User: The target is a cold-shock protein from Streptomycetaceae, possibly one domain of it, and the binder is a nanobody.

Target: MSYDNKAEGQVKWFNSEKGFGFIAQDSEPDKPLPDVFVHYSAIIVEPGKYRELVDGQRVRFLITRGQKGLQAEEVEPLSKPVQGAHHRH

Starting nanobody: EVQLVESGGGLVQPGGSLRLSCAASGRTSRIAIMAWFRQAPGQEREFVAGIRLSDGSTLYADSVRGRFTNSRDNSKNTLYLQMNSLRAEDTAVYYCAATKYDFDLSFQAPEPYDYWGQGTLVTVSS

Co-folded model of the target and the binder:
């Protein structure tokens, strides 16, 4: 079954050296949603930009449920990442 | 730095019980999650049970739910795995793992875990 709605949330933490982190999904206080794993390769960036996220960054993403848990795909930053070019990957 | 040392493995008959221990030492105040993984020959490392230290919540893999109990003794920095009703398919090397990264235990892959013990062998055989 395909859905055309994406989830939104905030980056809980992202470790640039390891290339992964977790996103806390937006949820109602009485209906918590699980954290979603994000690998750097799932981050949508403009050509020439780094595939990275910063703690607290707002993101929109697709959720894939795998055997090992929820994983984000097509992760789109919603707030502008600053111009700080970082060499990652 | 964190060191993890597992103990309690051995040979046991099907239906039997074992209790594994994982003693943690070093900078253990930085640990957010501790977990047990296991690996049988020719298999990938598999999540067994985890405990989130901030709230004490636990999660078990479906294959062990109802048979295994994860618990922690804060006074000794020791994680325990009580394994009951053991089956041949539980035969594996059991690893204790820990990480400083906080995340939902529903994510059961080994990638976020920074610290690993050397493992303890559990053999279930008649």
């Amino acid at each position: 079954m395909s859905y055309d709605n994406k989830a939104e949330g905030q980056v809980k933490w992202f470790n640039s050296e390891k290339g992964f982190g977790f996103i806390a999904q937006d949820s109602e206080p009485d209906k918590p949603l699980p954290d979603v794993f994000v690998h750097y390769s799932a981050i949508i960036v403009e050509p020439g930009k780094y595939r990275e996220l910063v703690d607290g960054q707002r993101v929109r993403f697709l959720i894939t449920r795998g055997q090992k848990g929820l994983q984000a795909e097509e992760v789109e930053p919603l707030s502008k990442p600053v111009q700080g070019a970082h060499h990652r990957h | 730095e964190v060191q993890l040392v597992e103990s309690g493995g051995g040979l046991v008959q099907p239906g039997g019980s074992l209790r594994l221990s994982c003693a943690a030492s070093g900078r253990t105040s930085r640990i957010a999650i501790m977990a047990w993984f296991r690996q049988a020959p020719g298999q990938e490392r598999e999540f067994v049970a985890g405990i989130r230290l901030s709230d004490g919540s636990t999660l078990y893999a479906d294959s062990v739910r109802g048979r295994f109990t994860n618990s922690r003794d804060n006074s000794k920095n020791t994680l325990y795995l009580q394994m009951n009703s053991l089956r041949a398919e539980d035969t594996a090397v059991y690893y204790c793992a820990a990480t400083k990264y906080d995340f939902d235990l529903s994510f059961q892959a080994p990638e976020p875990y920074d610290y690993w013990g050397q493992g303890t062998l559990v053999t279930v055989s008649s």

Where do they meet?

Reply: The site is an aromatic strand surface formed by target W13, F20, F22 and F37, bordered by K12, N15 and loops carrying D35 and K68. The nanobody covers it mainly with its CDR3 loop. Numbering is sequential along each chain, without an antibody scheme. All structures and binding effects here are computed rather than measured, so they may be mistaken.

User: What does Q108N in the binder's CDR3 do?

Reply: It performs about like the starting design in silico, so the baseline stays. Both residues hydrogen bond to target K68 backbone to backbone, which probably explains why a shorter side chain is tolerated. Binder F107 also gains contact with that lysine.

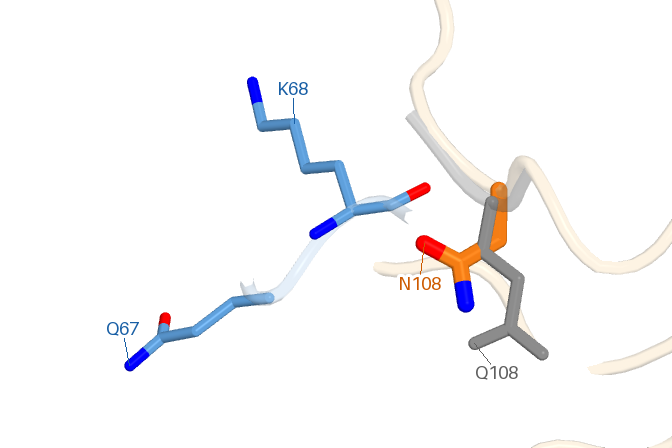
Q108N is shown with the old side chain gray, the new one orange, and target Q67 and K68 blue. Each close-up shows one of several predicted models, with close polar atoms joined by dashes; the text goes by what most predictions agree on, which may be fewer bonds.

User: And F103L?

Reply: This variant is predicted to bind more weakly. Binder F103 rests against target F22, and leucine may be a poor substitute for that ring-to-ring contact. The variant has no reliable pose, so its own contacts are unknown.

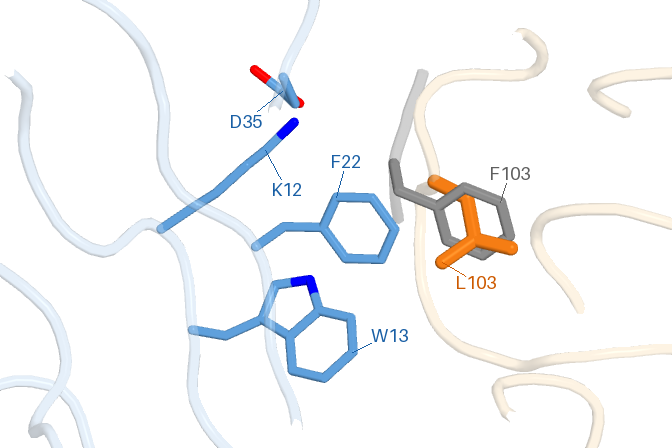
F103L is shown with target K12, W13, F22 and D35.

User: What about R52L in CDR2, with F107V and P110L in CDR3?

Reply: Together they underperform badly in silico. In the baseline, R52 sits near the like charge of target K12, F107 lies against target F22, F37 and G69, and P110 grazes target K68. Losing the ring could outweigh any relief of repulsion, but the new arrangement is uncertain and the effects cannot be separated.

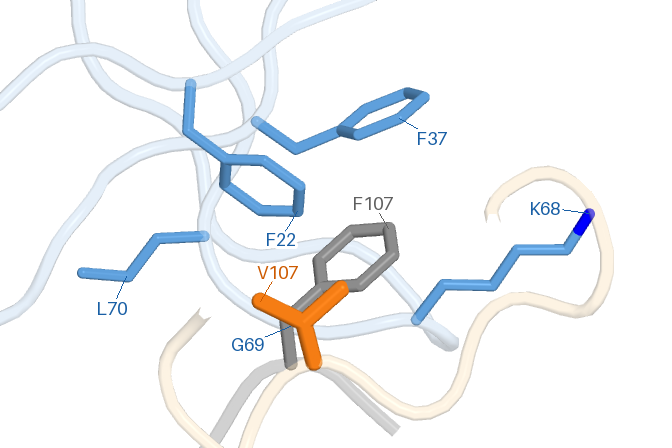
F107V is shown with target F22, F37, K68, G69 and L70.

User: How do F103Y, F107I and Q108Y fare together?

Reply: They are predicted to destabilize the complex. Both binder phenylalanines that meet target F22 change, as does the residue whose backbone bonds to target K68. Disturbed aromatic packing is plausible, though there is no dependable structure to show it.

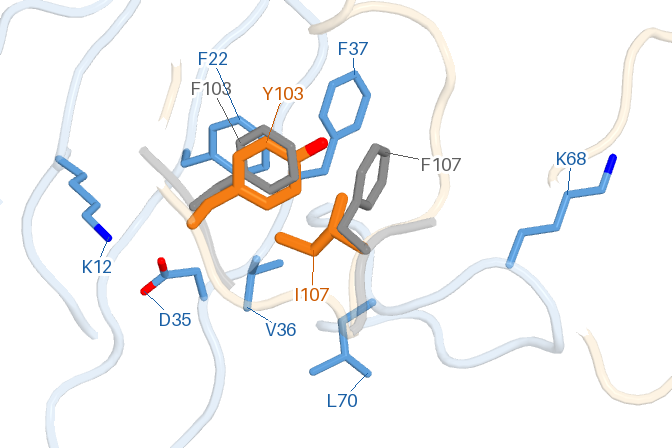
F107I and F103Y appear among target residues including F22, D35 and F37.

User: What happens with F107L alone?

Reply: It is expected to be a much weaker binder, and it cannot be placed with confidence. Leucine is still hydrophobic, so the patch at target F22, F37 and G69 seems to need something more, probably a broad, flat ring.

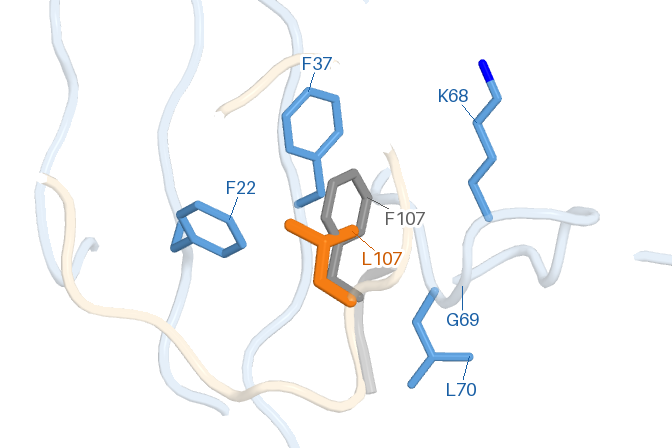
F107L is shown beside target F22, F37, K68, G69 and L70.

User: And Y101F, S106L and D114A?

Reply: The combination underperforms in silico, with its pose unresolved. Binder Y101 contacts target W13 and hydrogen bonds to N15, S106 skims target P34, K68 and G69, and D114 forms a salt bridge with target K18. Removing polar groups may cost useful interactions, but no single mutation can be blamed.

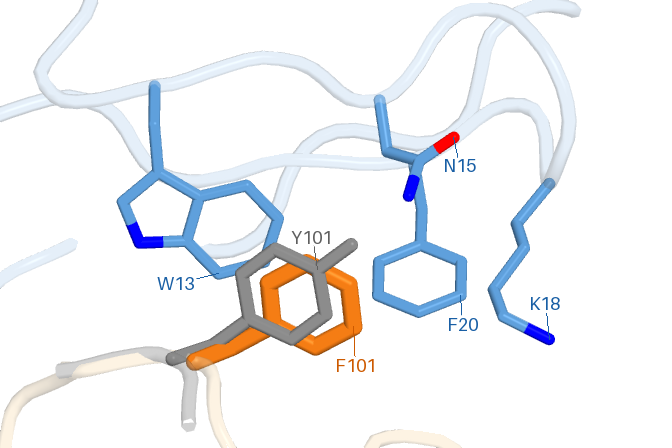
Y101F is shown with target W13, N15, K18 and F20.

User: What about D104M, S106R and P112V?

Reply: Predicted binding is far weaker. Binder D104 lies along target P34 and D35, with a backbone hydrogen bond to the latter, while P112 touches target F22. Longer side chains at 104 and 106 might crowd the interface, and losing proline might loosen CDR3, but the new contacts are undetermined.

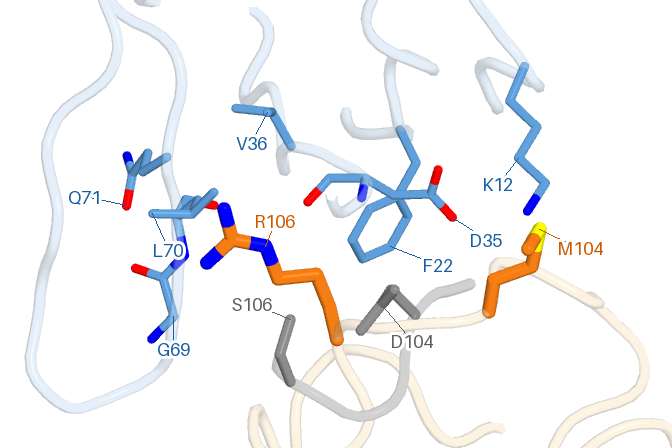
S106R and D104M are laid onto the baseline pose, near target residues including D35, G69 and L70.

User: Does D114E change anything?

Reply: Predicted binding is essentially unchanged, and the mutation is not kept. Glutamate loses the salt bridge to target K18 and finds no steady partner, while binder D102 gains packing against target K12. The K18 bridge therefore looks dispensable.

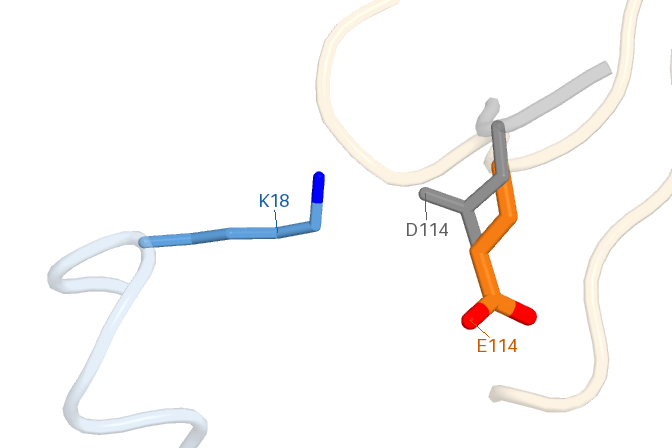
D114E is shown with target K18.

User: And S106E?

Reply: It is expected to be a weaker binder. Serine only brushes target P34, K68 and G69, so lost contacts hardly explain the result. Glutamate's size or charge may fit poorly, though the variant's placement is too uncertain to tell.

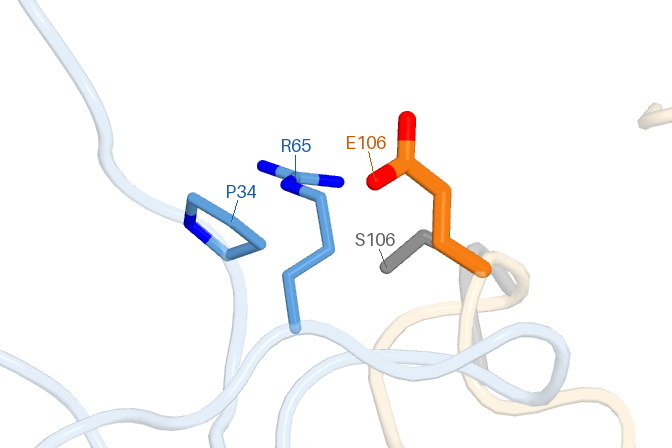
S106E is overlaid on the baseline pose with target P34 and R65.

User: What does D102W do?

Reply: The mutation is predicted to destabilize the complex. Aspartate forms a salt bridge with target K12 and a backbone hydrogen bond to target W13. No trustworthy pose emerges with tryptophan, but it cannot supply the negative charge, a likely reason for the decline.

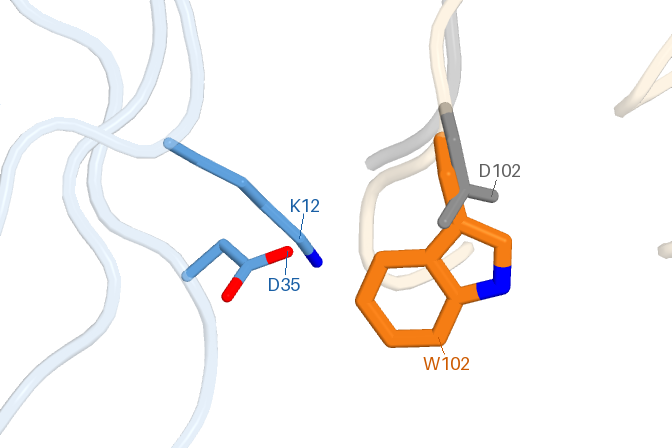
D102W is shown with target K12 and D35.

User: How about A109V?

Reply: It underperforms severely in silico. Alanine sits against target K68, and valine branches right next to the backbone, where there may be little room. Crowding remains an inference because the variant's geometry is unclear.

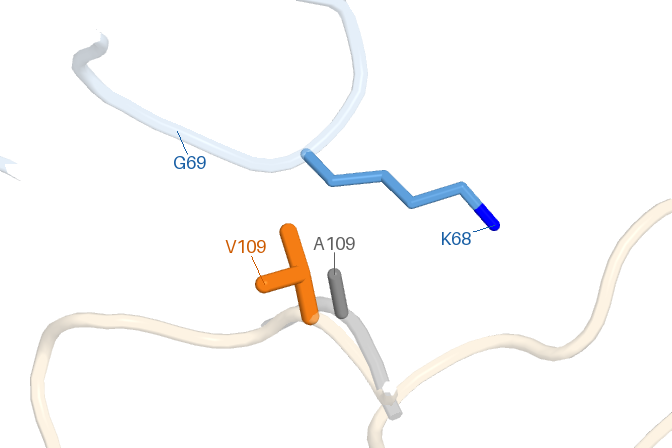
A109V is shown beside target K68 and G69.

User: And D104T?

Reply: This variant is predicted to bind more tightly and becomes the baseline. Threonine keeps the packing against target P34 and D35 and the backbone hydrogen bond, then adds a hydrogen bond to the backbone of D35. Binder F107 also picks up target K68. The extra bond probably helps, as may removing a negative charge beside the target's aspartate.

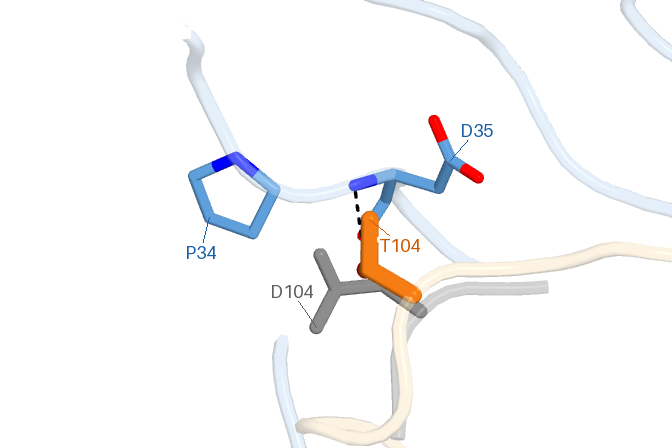
D104T is shown with target P34 and D35.

User: From there, what do F103W, F107Y and E111S do?

Reply: They are predicted to destabilize the complex greatly. All three original residues meet the target's aromatic surface: F103 touches target F22, F107 reaches target F22 and F37 along with K68 and G69, and E111 lies against target F20. Reshaping them together may spoil the fit, but without a credible pose the cause stays open.

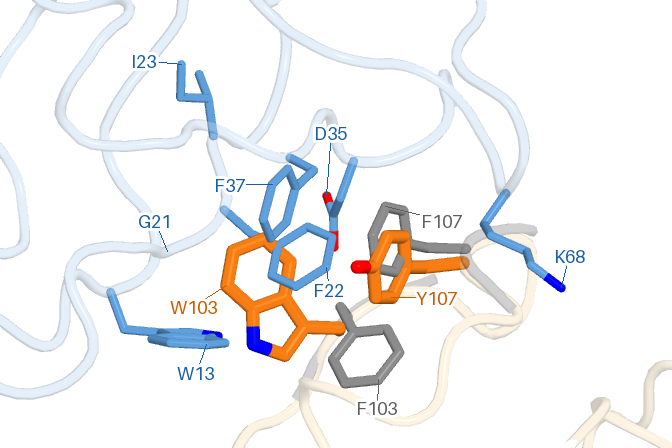
F107Y and F103W are laid onto the baseline pose, among target residues including W13, F22 and F37.

User: What about A109G?

Reply: It outperforms the baseline in silico and is carried forward with D104T. Glycine makes only glancing contact with target K68, where alanine packs, and binder T104 loses its contact with target P34. These losses do not explain the gain. Glycine may let the loop settle more comfortably, and a need for little bulk would also fit the valine result.

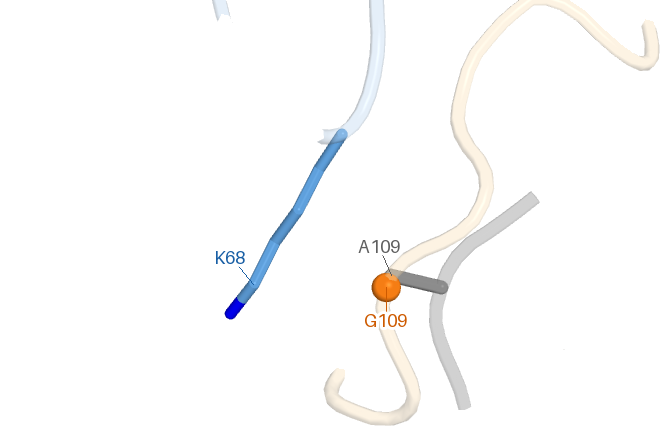
A109G is shown beside target K68.

User: How do F107M, P112N and D114G fare?

Reply: The variant is expected to be a far weaker binder, and its pose is unsettled. It gives up the ring that now meets target F22, F37, K68 and Q71, the proline on target F22, and the bridge to target K18. The ring is a reasonable suspect given F107L, though the other mutations may contribute.

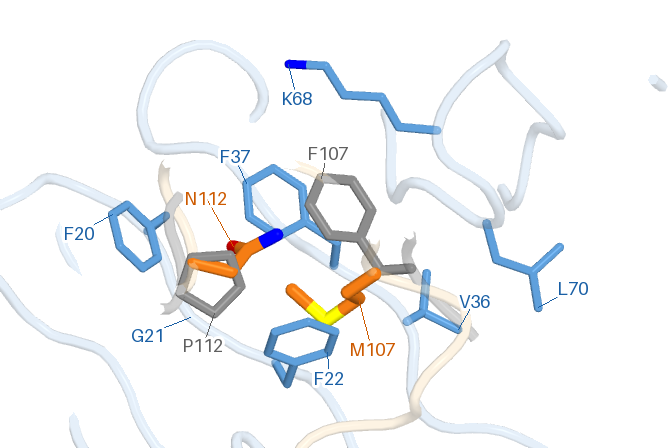
F107M and P112N are overlaid on the baseline pose, with target residues including F20, F22 and F37.

User: And E111L?

Reply: It comes out about level in silico, so glutamate stays. Both side chains lie against target F20 and F37, but leucine loses the salt bridge to target K68, while binder S106 gains contact with target L70. Nonpolar packing may compensate for the missing charge pair.

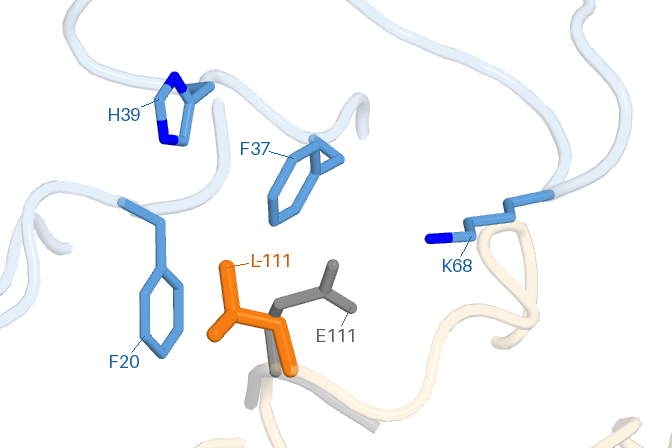
E111L is shown with target F20, F37, H39 and K68.

User: What does F107A do?

Reply: It is predicted to bind more weakly. Alanine still touches target F22 but loses F37, K68 and Q71, and a new contact between binder Q108 and target K68 apparently does not make up for that. The ring's value seems to lie in spanning the patch.

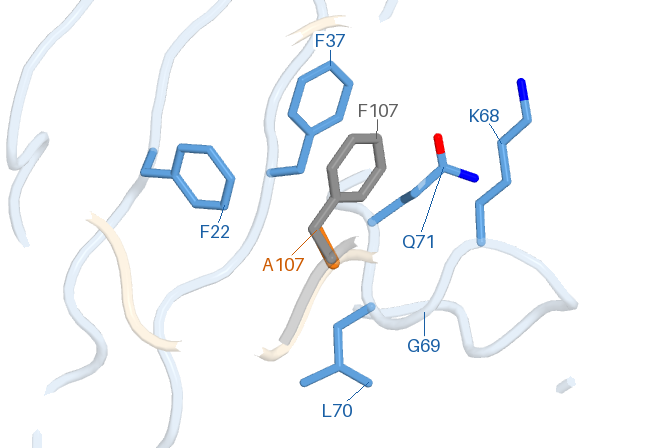
F107A appears among target residues including F22, F37, K68 and Q71.

User: What about F107Y, P110A and D114E?

Reply: Together they are predicted to stabilize the complex, and all three are kept. Tyrosine retains target F22, F37 and K68 but loses Q71. A110 gives up proline's faint touch on target K68, E114 loses the bridge to target K18, and binder Q108 gains packing against target K68.

These contacts do not clearly explain the gain, and no one mutation earns the credit. D114E alone is neutral on the starting design, and F107Y also occurs in a variant that underperforms badly, so context appears to matter.

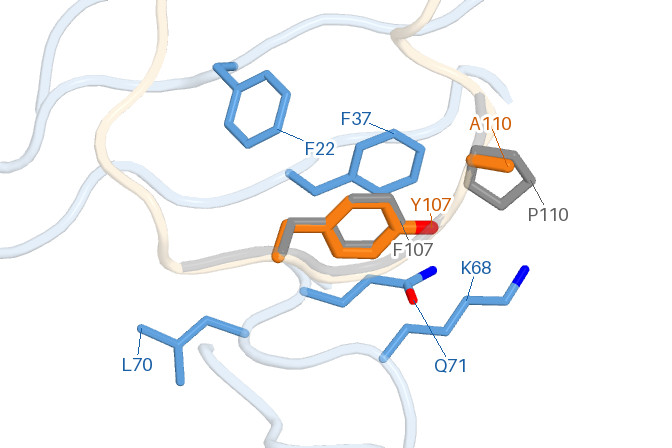
F107Y and P110A are shown with target F22, F37, K68, L70 and Q71.

User: Which design is best overall?

Reply: The one carrying D104T, F107Y, A109G, P110A and D114E. It is predicted to bind far more tightly than the start, and its interface is modelled with confidence.

Final nanobody: EVQLVESGGGLVQPGGSLRLSCAASGRTSRIAIMAWFRQAPGQEREFVAGIRLSDGSTLYADSVRGRFTNSRDNSKNTLYLQMNSLRAEDTAVYYCAATKYDFTLSYQGAEPYEYWGQGTLVTVSS

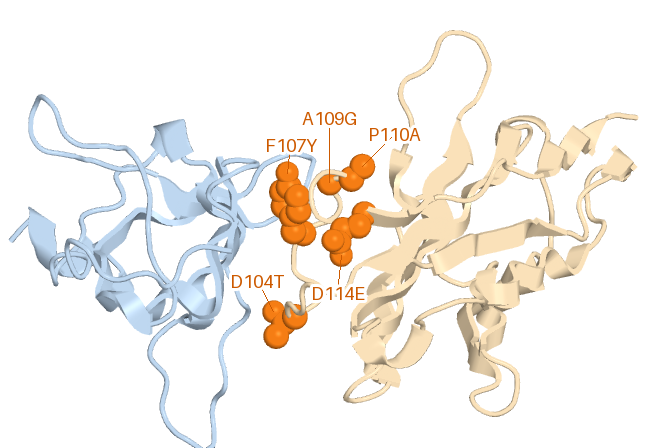
The whole final complex shows the target in pale blue and the binder in pale orange, with side chains that differ from the start as orange spheres.

User: What does this target want from a binder?

Reply: The predictions favor a CDR3 that answers exposed rings with rings. Binder position 107 is the clearest case, with phenylalanine or tyrosine across target F22 and F37. Phenylalanine at 103 also meets target F22. Binder Y101 on target W13 and N15, and P112 on target F22, extend the interface, although neither is varied alone.

Around that core, they favor aspartate at binder 102 opposite target K12, threonine at 104 to hydrogen bond with the backbone of target D35, and glycine at 109 beside target K68. Serine suits 106, which in the final design bonds to the backbones of target D35 and L70. There is more latitude at 108, which accepts asparagine, and at 111, where glutamate or leucine covers target F20. The salt bridge from 114 appears optional.

The predictions argue against aliphatic replacements for the rings at 103 and 107, tryptophan at 102, glutamate at 106 and branched bulk at 109.